The starting design is an antibody Fv modelled against an Inhibitor I9 domain-containing protein from Chryseobacterium.

Target sequence: MKTYIAVLKKDIDIENLEKELKKKNIKPAAHYTSIGVVKLESEKPVYQKDFEEYFISVEEDKNIKIE

Starting design: VH: EVQLVESGGGLVQPGGSLRLSCAASGFTLSDYSMNWVRQAPGKGLEWVGEIGLFFGTITTHYAESVKGRFTISRDDSKNSLYLQMNSLKTEDTAVYYCARLIEGIDPSGKFIHYVDPWGQGTTVTVSS VL: DIVMTQTPLSLSVTPGQPASISCKSSQSLNGFEGAKLLNWVLQKPGQSPQRLIYEASNRASGVPDRFSGSGSGTDFTLKISRVEAEDVGVYYCMQLGGGLTFGQGTKLEIK

All structures and outcomes here come from prediction, not from measurement. Numbering is sequential along each chain, and binder residues are marked VH or VL.

The Fv sits over a target strand and the loop that follows it, from Pro28 to Ile35. VH Phe111 lies along the strand, while VH Glu50, VH Glu103, VH His113 and the backbone of VL Leu96 form hydrogen bonds within target His31–Ser34. On one side, VH Phe54 and VH Phe55 cover a patch made of target Ile5, Tyr32, Ile35 and Val37. On the other, CDR-L1 meets the helix bearing target Ile14 to Glu18. Each mutant is compared with the parent sequence, meaning the best design up to that point.

VL Gly97Leu adds a side chain in CDR-L3, where the glycine only grazes target Thr33. In silico, the substitution should raise affinity for the target, and it enters the parent sequence. The leucine lightly contacts target Ile14, His31 and Thr33, and VH His61 gains a hydrogen bond to the backbone of target Ser34. Leucine may fill spare space or steady the CDR loop.

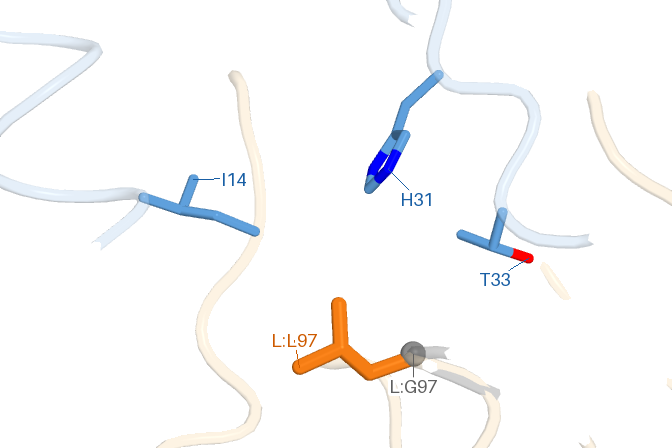
VL Gly97Leu is shown with target Ile14, His31 and Thr33, with the old residue in gray, the new in orange and the target's in blue. Here and below, any dashes link polar atoms that lie close in one sampled model; the text follows the consensus of the predictions, so the two can differ.

VH Phe111Leu replaces the CDR-H3 ring that lies across target Pro28, Ala29, Ala30 and His31. With this substitution, predicted binding is essentially unaffected, and the parent sequence stays. Leucine retains only the contact with target Ala30, which suggests that broad coverage of this stretch contributes little.

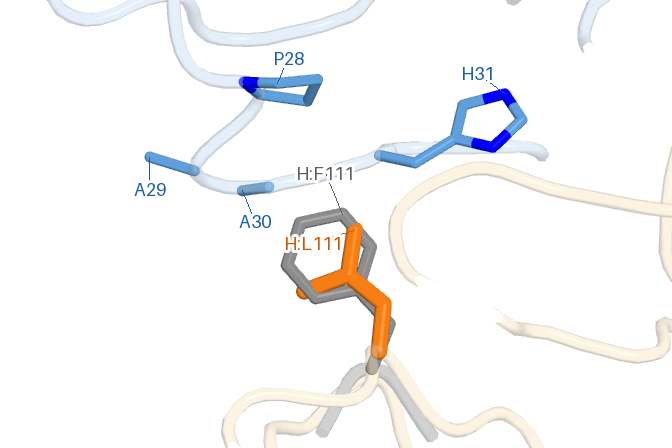
VH Phe111Leu is shown with target Pro28, Ala29, Ala30 and His31.

VL Asn30Arg and VL Phe32Ile alter CDR-L1 together. The asparagine hydrogen-bonds to target Glu15, and the phenylalanine nestles among target Ile14, Leu17, Pro28, His31 and Val38. Following these substitutions, the target is expected to be bound far more weakly than by the parent sequence, so neither is kept. The mutant cannot be placed reliably on the target, and this comparison alone does not separate the two effects.

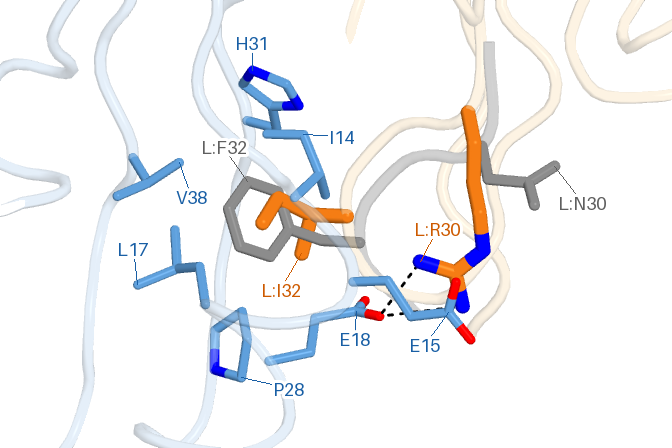
VL Asn30Arg and VL Phe32Ile are shown with target Ile14, Glu15, Leu17, Glu18, Pro28, His31 and Val38.

VL Leu37Lys puts a charge where a CDR-L1 leucine rests against target Thr33. This mutant is predicted to be a far weaker binder than the parent sequence and is set aside. No dependable binding mode emerges. A likely cause is the cost of removing water from a lysine with no acidic partner.

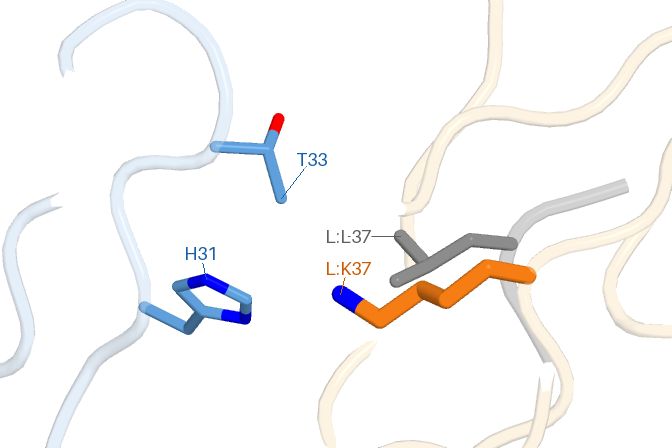
VL Leu37Lys is shown with target His31 and Thr33.

VL Phe32Ile, now alone, removes the ring lodged between the target's helix and strands. In silico, it should lower affinity sharply, and phenylalanine is retained. The complex is again too uncertain to read. This substitution is thus sufficient for a large loss, while the effect of VL Asn30Arg remains unknown. The shorter, β-branched isoleucine probably cannot fill the space that a flat ring occupies.

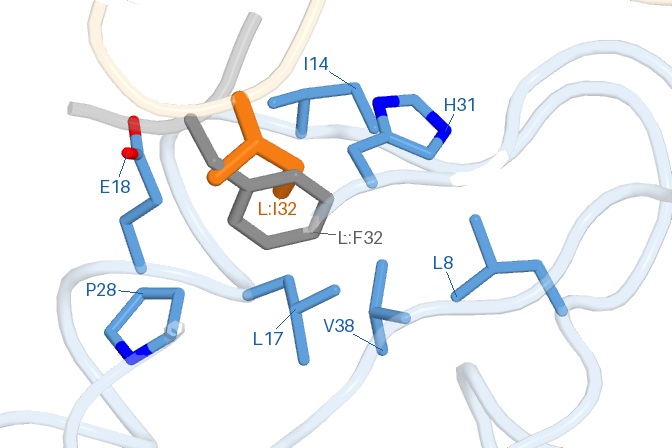
VL Phe32Ile is shown with target Leu8, Ile14, Leu17, Glu18, Pro28, His31 and Val38.

VL Leu97Thr exchanges the leucine that brushes target Ile14, His31 and Thr33 for a smaller, polar residue. Here, computed binding suffers greatly, and leucine stays. Threonine keeps only a faint contact with target Thr33, although VL Gln27 gains a hydrogen bond to target Asp11. Leucine's advantage over both glycine and threonine suggests a preference for nonpolar bulk, but such light contacts do not explain the size of the loss.

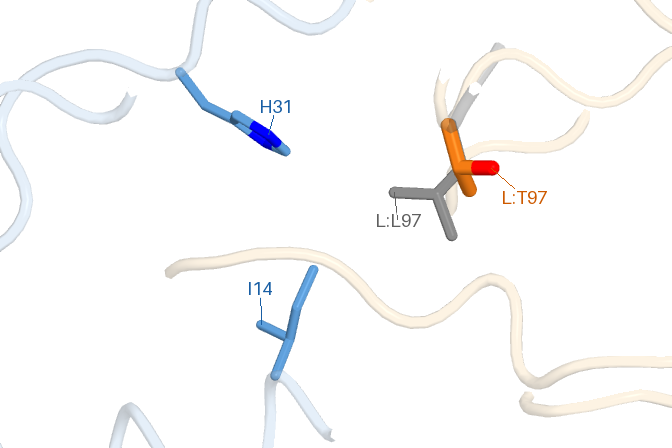
VL Leu97Thr is shown with target Ile14 and His31.

VH Ser33Asn is paired with VH Phe54Leu. The CDR-H1 serine just reaches target Ser34, and the CDR-H2 phenylalanine lies against target Tyr32 and Ile35. Following these substitutions, the target is predicted to be bound less well, and both are dropped. Asparagine sits more closely against target Ser34, leucine contacts target Val37 instead of the ring's partners, and VH His61 loses its bond to the target Ser34 backbone. Lost aromatic packing is a plausible cause, though neither substitution is isolated.

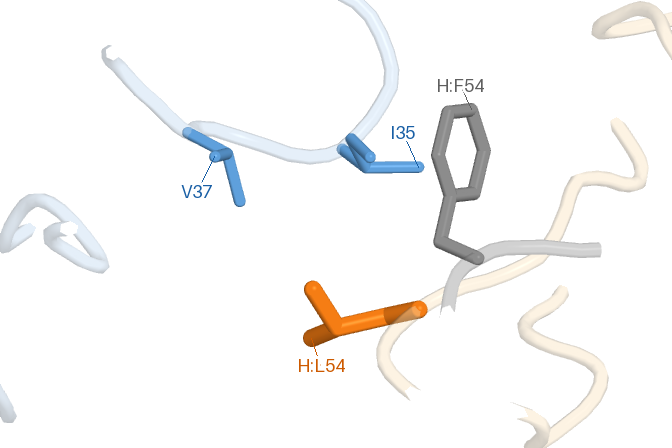
VH Phe54Leu is shown with target Ile35 and Val37, with the old binder superposed on the new pose.

VH Phe111Met places a flexible side chain where the ring spans target Pro28 to His31. The mutant is about equal to the parent sequence in modelled binding and is not adopted. Methionine covers target Pro28, Ala29 and Ala30, while VL Asn30 loses its packing against target Glu15. As with leucine, an aromatic ring appears dispensable here.

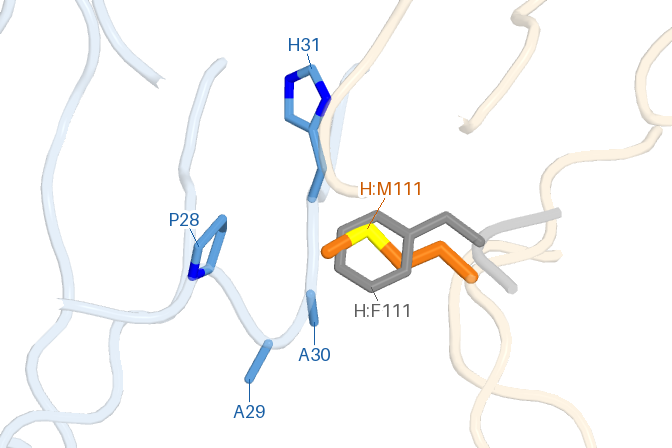
VH Phe111Met is shown with target Pro28, Ala29, Ala30 and His31.

VH Glu103Ile replaces a CDR-H3 glutamate that leans on target Tyr32 and hydrogen-bonds to the backbone and side chains of target Thr33 and Ser34. In silico, it should greatly lower affinity, and glutamate is kept. Isoleucine preserves the packing but none of the bonds, and VH Glu50 and VH His61 also lose contacts with target Ser34. The polar groups of this target loop probably need partners once covered.

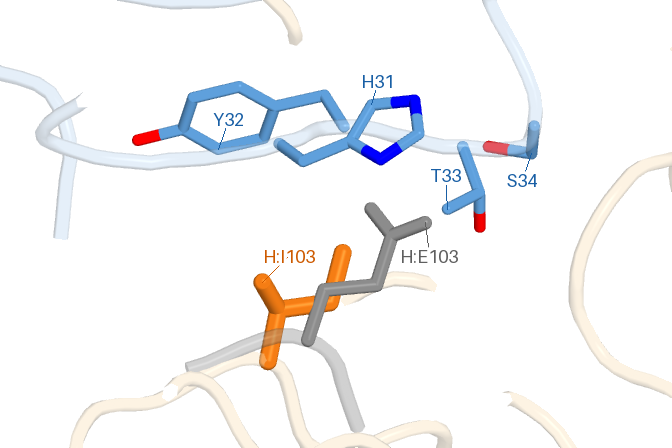
VH Glu103Ile is shown with target His31, Tyr32, Thr33 and Ser34.

VL Phe32Lys introduces a long, charged side chain where the ring meets target Ile14, Leu17, Pro28, His31 and Val38. Predicted binding suffers severely, and the parent sequence stands. No trustworthy placement is obtained. Taken with isoleucine, the result suggests that this largely nonpolar pocket needs both the shape and the hydrophobicity of the ring.

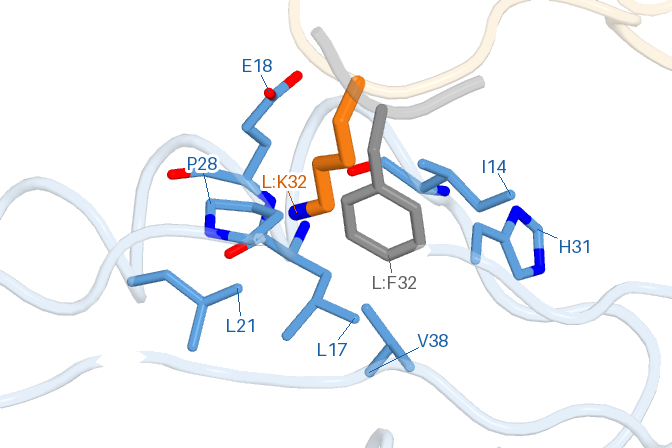
VL Phe32Lys is superposed on the earlier design's pose, with target Ile14, Leu17, Glu18, Leu21, Pro28, His31 and Val38.

VH Gly52Ile and VH Phe55Arg change CDR-H2, where the glycine has no consistent target contact and the phenylalanine touches target Ile5. Following these substitutions, the target is expected to be bound better than by the parent sequence, and both are carried forward. Isoleucine packs against target Ile35, while arginine keeps the target Ile5 contact and adds a salt bridge to target Asp61. VL Glu33 also comes against target Pro28. Added nonpolar contact and charge pairing may each help, but their shares are unresolved.

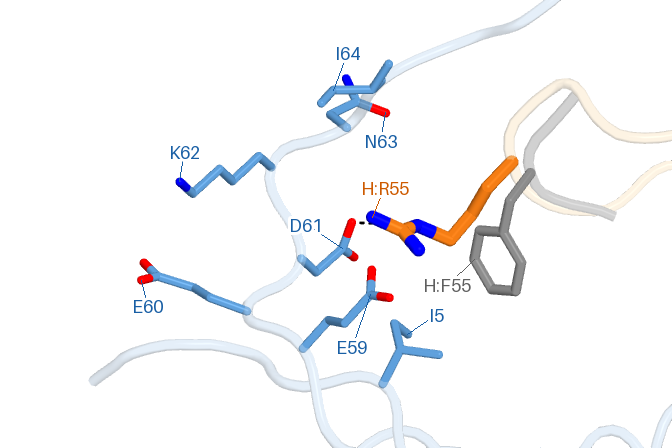
VH Phe55Arg is shown with target Ile5 and Glu59 to Ile64.

VH Gly56Asn alters a CDR-H2 glycine in marginal contact with target Ile66. The mutant is predicted to bind much like the parent sequence, which is retained. Asparagine finds no stable partner, consistent with a position at the rim of the interface.

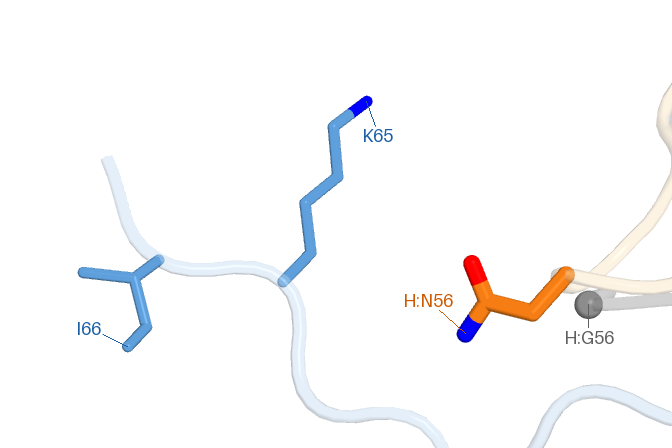
VH Gly56Asn is shown with target Lys65 and Ile66.

VH Gly56Asn is then combined with VH Thr57Ala, which shortens a neighbour with no persistent target contact. In silico, the pair should not appreciably alter affinity, and neither is adopted. Neither new residue engages the target steadily, which probably explains the tolerance.

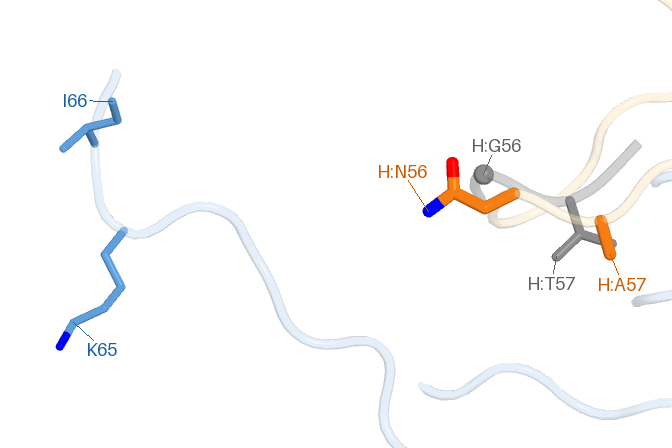
VH Gly56Asn and VH Thr57Ala are shown with target Lys65 and Ile66.

VH Glu103Tyr replaces the glutamate, which in the current parent sequence contacts target Tyr32 and hydrogen-bonds to target Thr33. Computed binding is largely unaffected, so glutamate remains. Tyrosine lies against both residues and bonds to the backbone and side chain of target Ser34, while VH His113 trades its hydrogen bond to target His31 for packing. Set beside isoleucine, this implies that hydrogen bonding matters more here than negative charge.

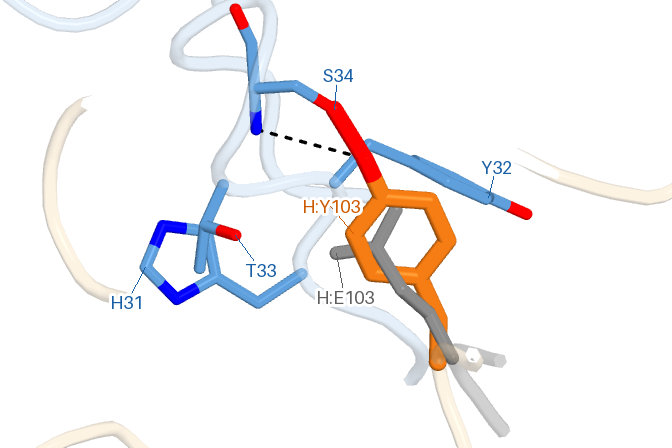
VH Glu103Tyr is shown with target His31, Tyr32, Thr33 and Ser34.

VH Leu101Arg changes a CDR-H3 leucine that skims target Thr33 and Ser34. Following this substitution, the target is predicted to be bound more tightly, and arginine joins the parent sequence. It hydrogen-bonds to target Thr33 and presses against target Ser34, whose backbone gains a bond from VH Glu103, although VL Glu33 loses its packing against target Pro28. A long hydrogen-bond donor seems to suit this hydroxyl-bearing loop better than leucine does.

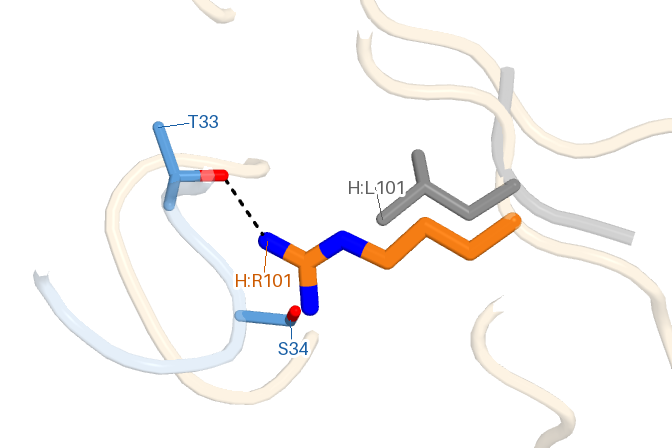
VH Leu101Arg is shown with target Thr33 and Ser34.

VH Phe54Ile is combined with VH Phe111Trp. The former ring now covers target Ile5, Tyr32, Ile35 and Val37, and the latter spans target Pro28 to His31. The mutant is a weaker predicted binder than the parent sequence and is not kept. Tryptophan preserves the strand contacts, but isoleucine reaches only target Ile35, and VH Arg55 loses its salt bridge to target Asp61. The contacts point to VH position 54, although a cost from tryptophan cannot be excluded.

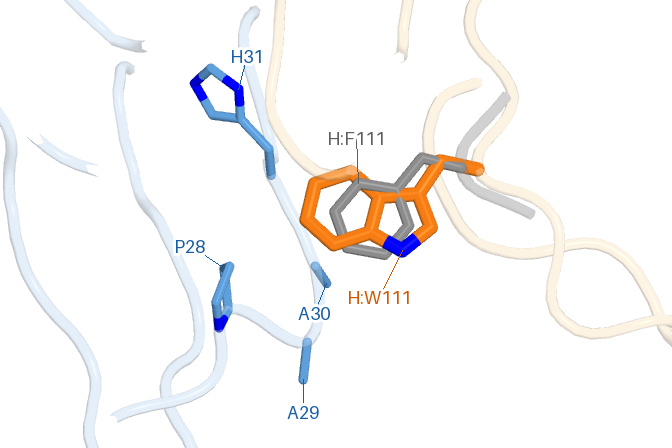
VH Phe111Trp is shown with target Pro28, Ala29, Ala30 and His31.

VL Gly98Asn modifies a CDR-L3 glycine in slight contact with target Thr33. In silico, it should leave affinity about the same, and glycine stays. Asparagine merely brushes target Asp11, apparently exchanging one peripheral contact for another.

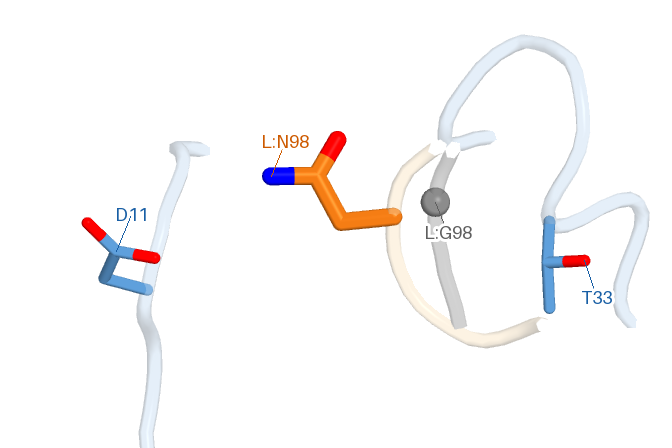
VL Gly98Asn is shown with target Asp11 and Thr33.

The best design overall carries VL Gly97Leu, VH Gly52Ile, VH Phe55Arg and VH Leu101Arg. It is predicted to bind far better than the starting design, and its interface is modelled with confidence.

Final design: VH: EVQLVESGGGLVQPGGSLRLSCAASGFTLSDYSMNWVRQAPGKGLEWVGEIILFRGTITTHYAESVKGRFTISRDDSKNSLYLQMNSLKTEDTAVYYCARRIEGIDPSGKFIHYVDPWGQGTTVTVSS VL: DIVMTQTPLSLSVTPGQPASISCKSSQSLNGFEGAKLLNWVLQKPGQSPQRLIYEASNRASGVPDRFSGSGSGTDFTLKISRVEAEDVGVYYCMQLLGGLTFGQGTKLEIK

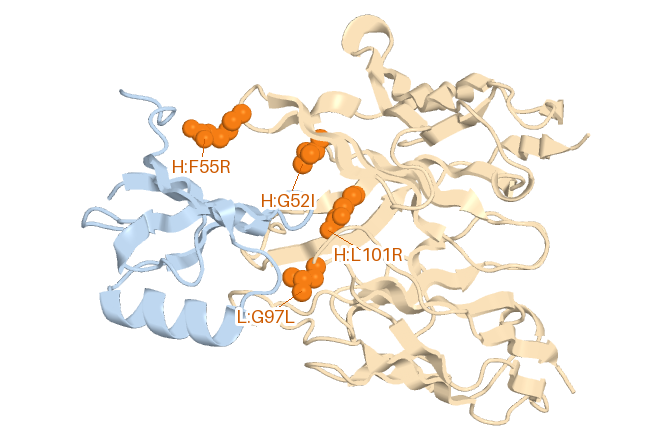
The final complex is shown with the target in pale blue, the binder in pale orange and side chains that differ from the start as orange spheres.

For this target, the predictions favor a hydrogen-bonded centre flanked by nonpolar packing. At the centre, target Thr33 and Ser34 are best met by polar side chains with reach: arginine at VH 101 and glutamate or tyrosine at VH 103. On one flank, the preference is for phenylalanine at VL 32, in the pocket between helix and strands, with leucines at VL 37 and VL 97. On the other, it is for phenylalanine at VH 54 and isoleucine at VH 52 around target Ile35, with arginine at VH 55 pairing with target Glu59 and Asp61, although these choices rest on paired substitutions. VH 111 accepts leucine or methionine, and VH 56, VH 57 and VL 98 tolerate the changes tried. The predictions argue against isoleucine or lysine at VL 32, lysine at VL 37, a small residue at VL 97, a purely nonpolar side chain at VH 103 and, less certainly, loss of the ring at VH 54.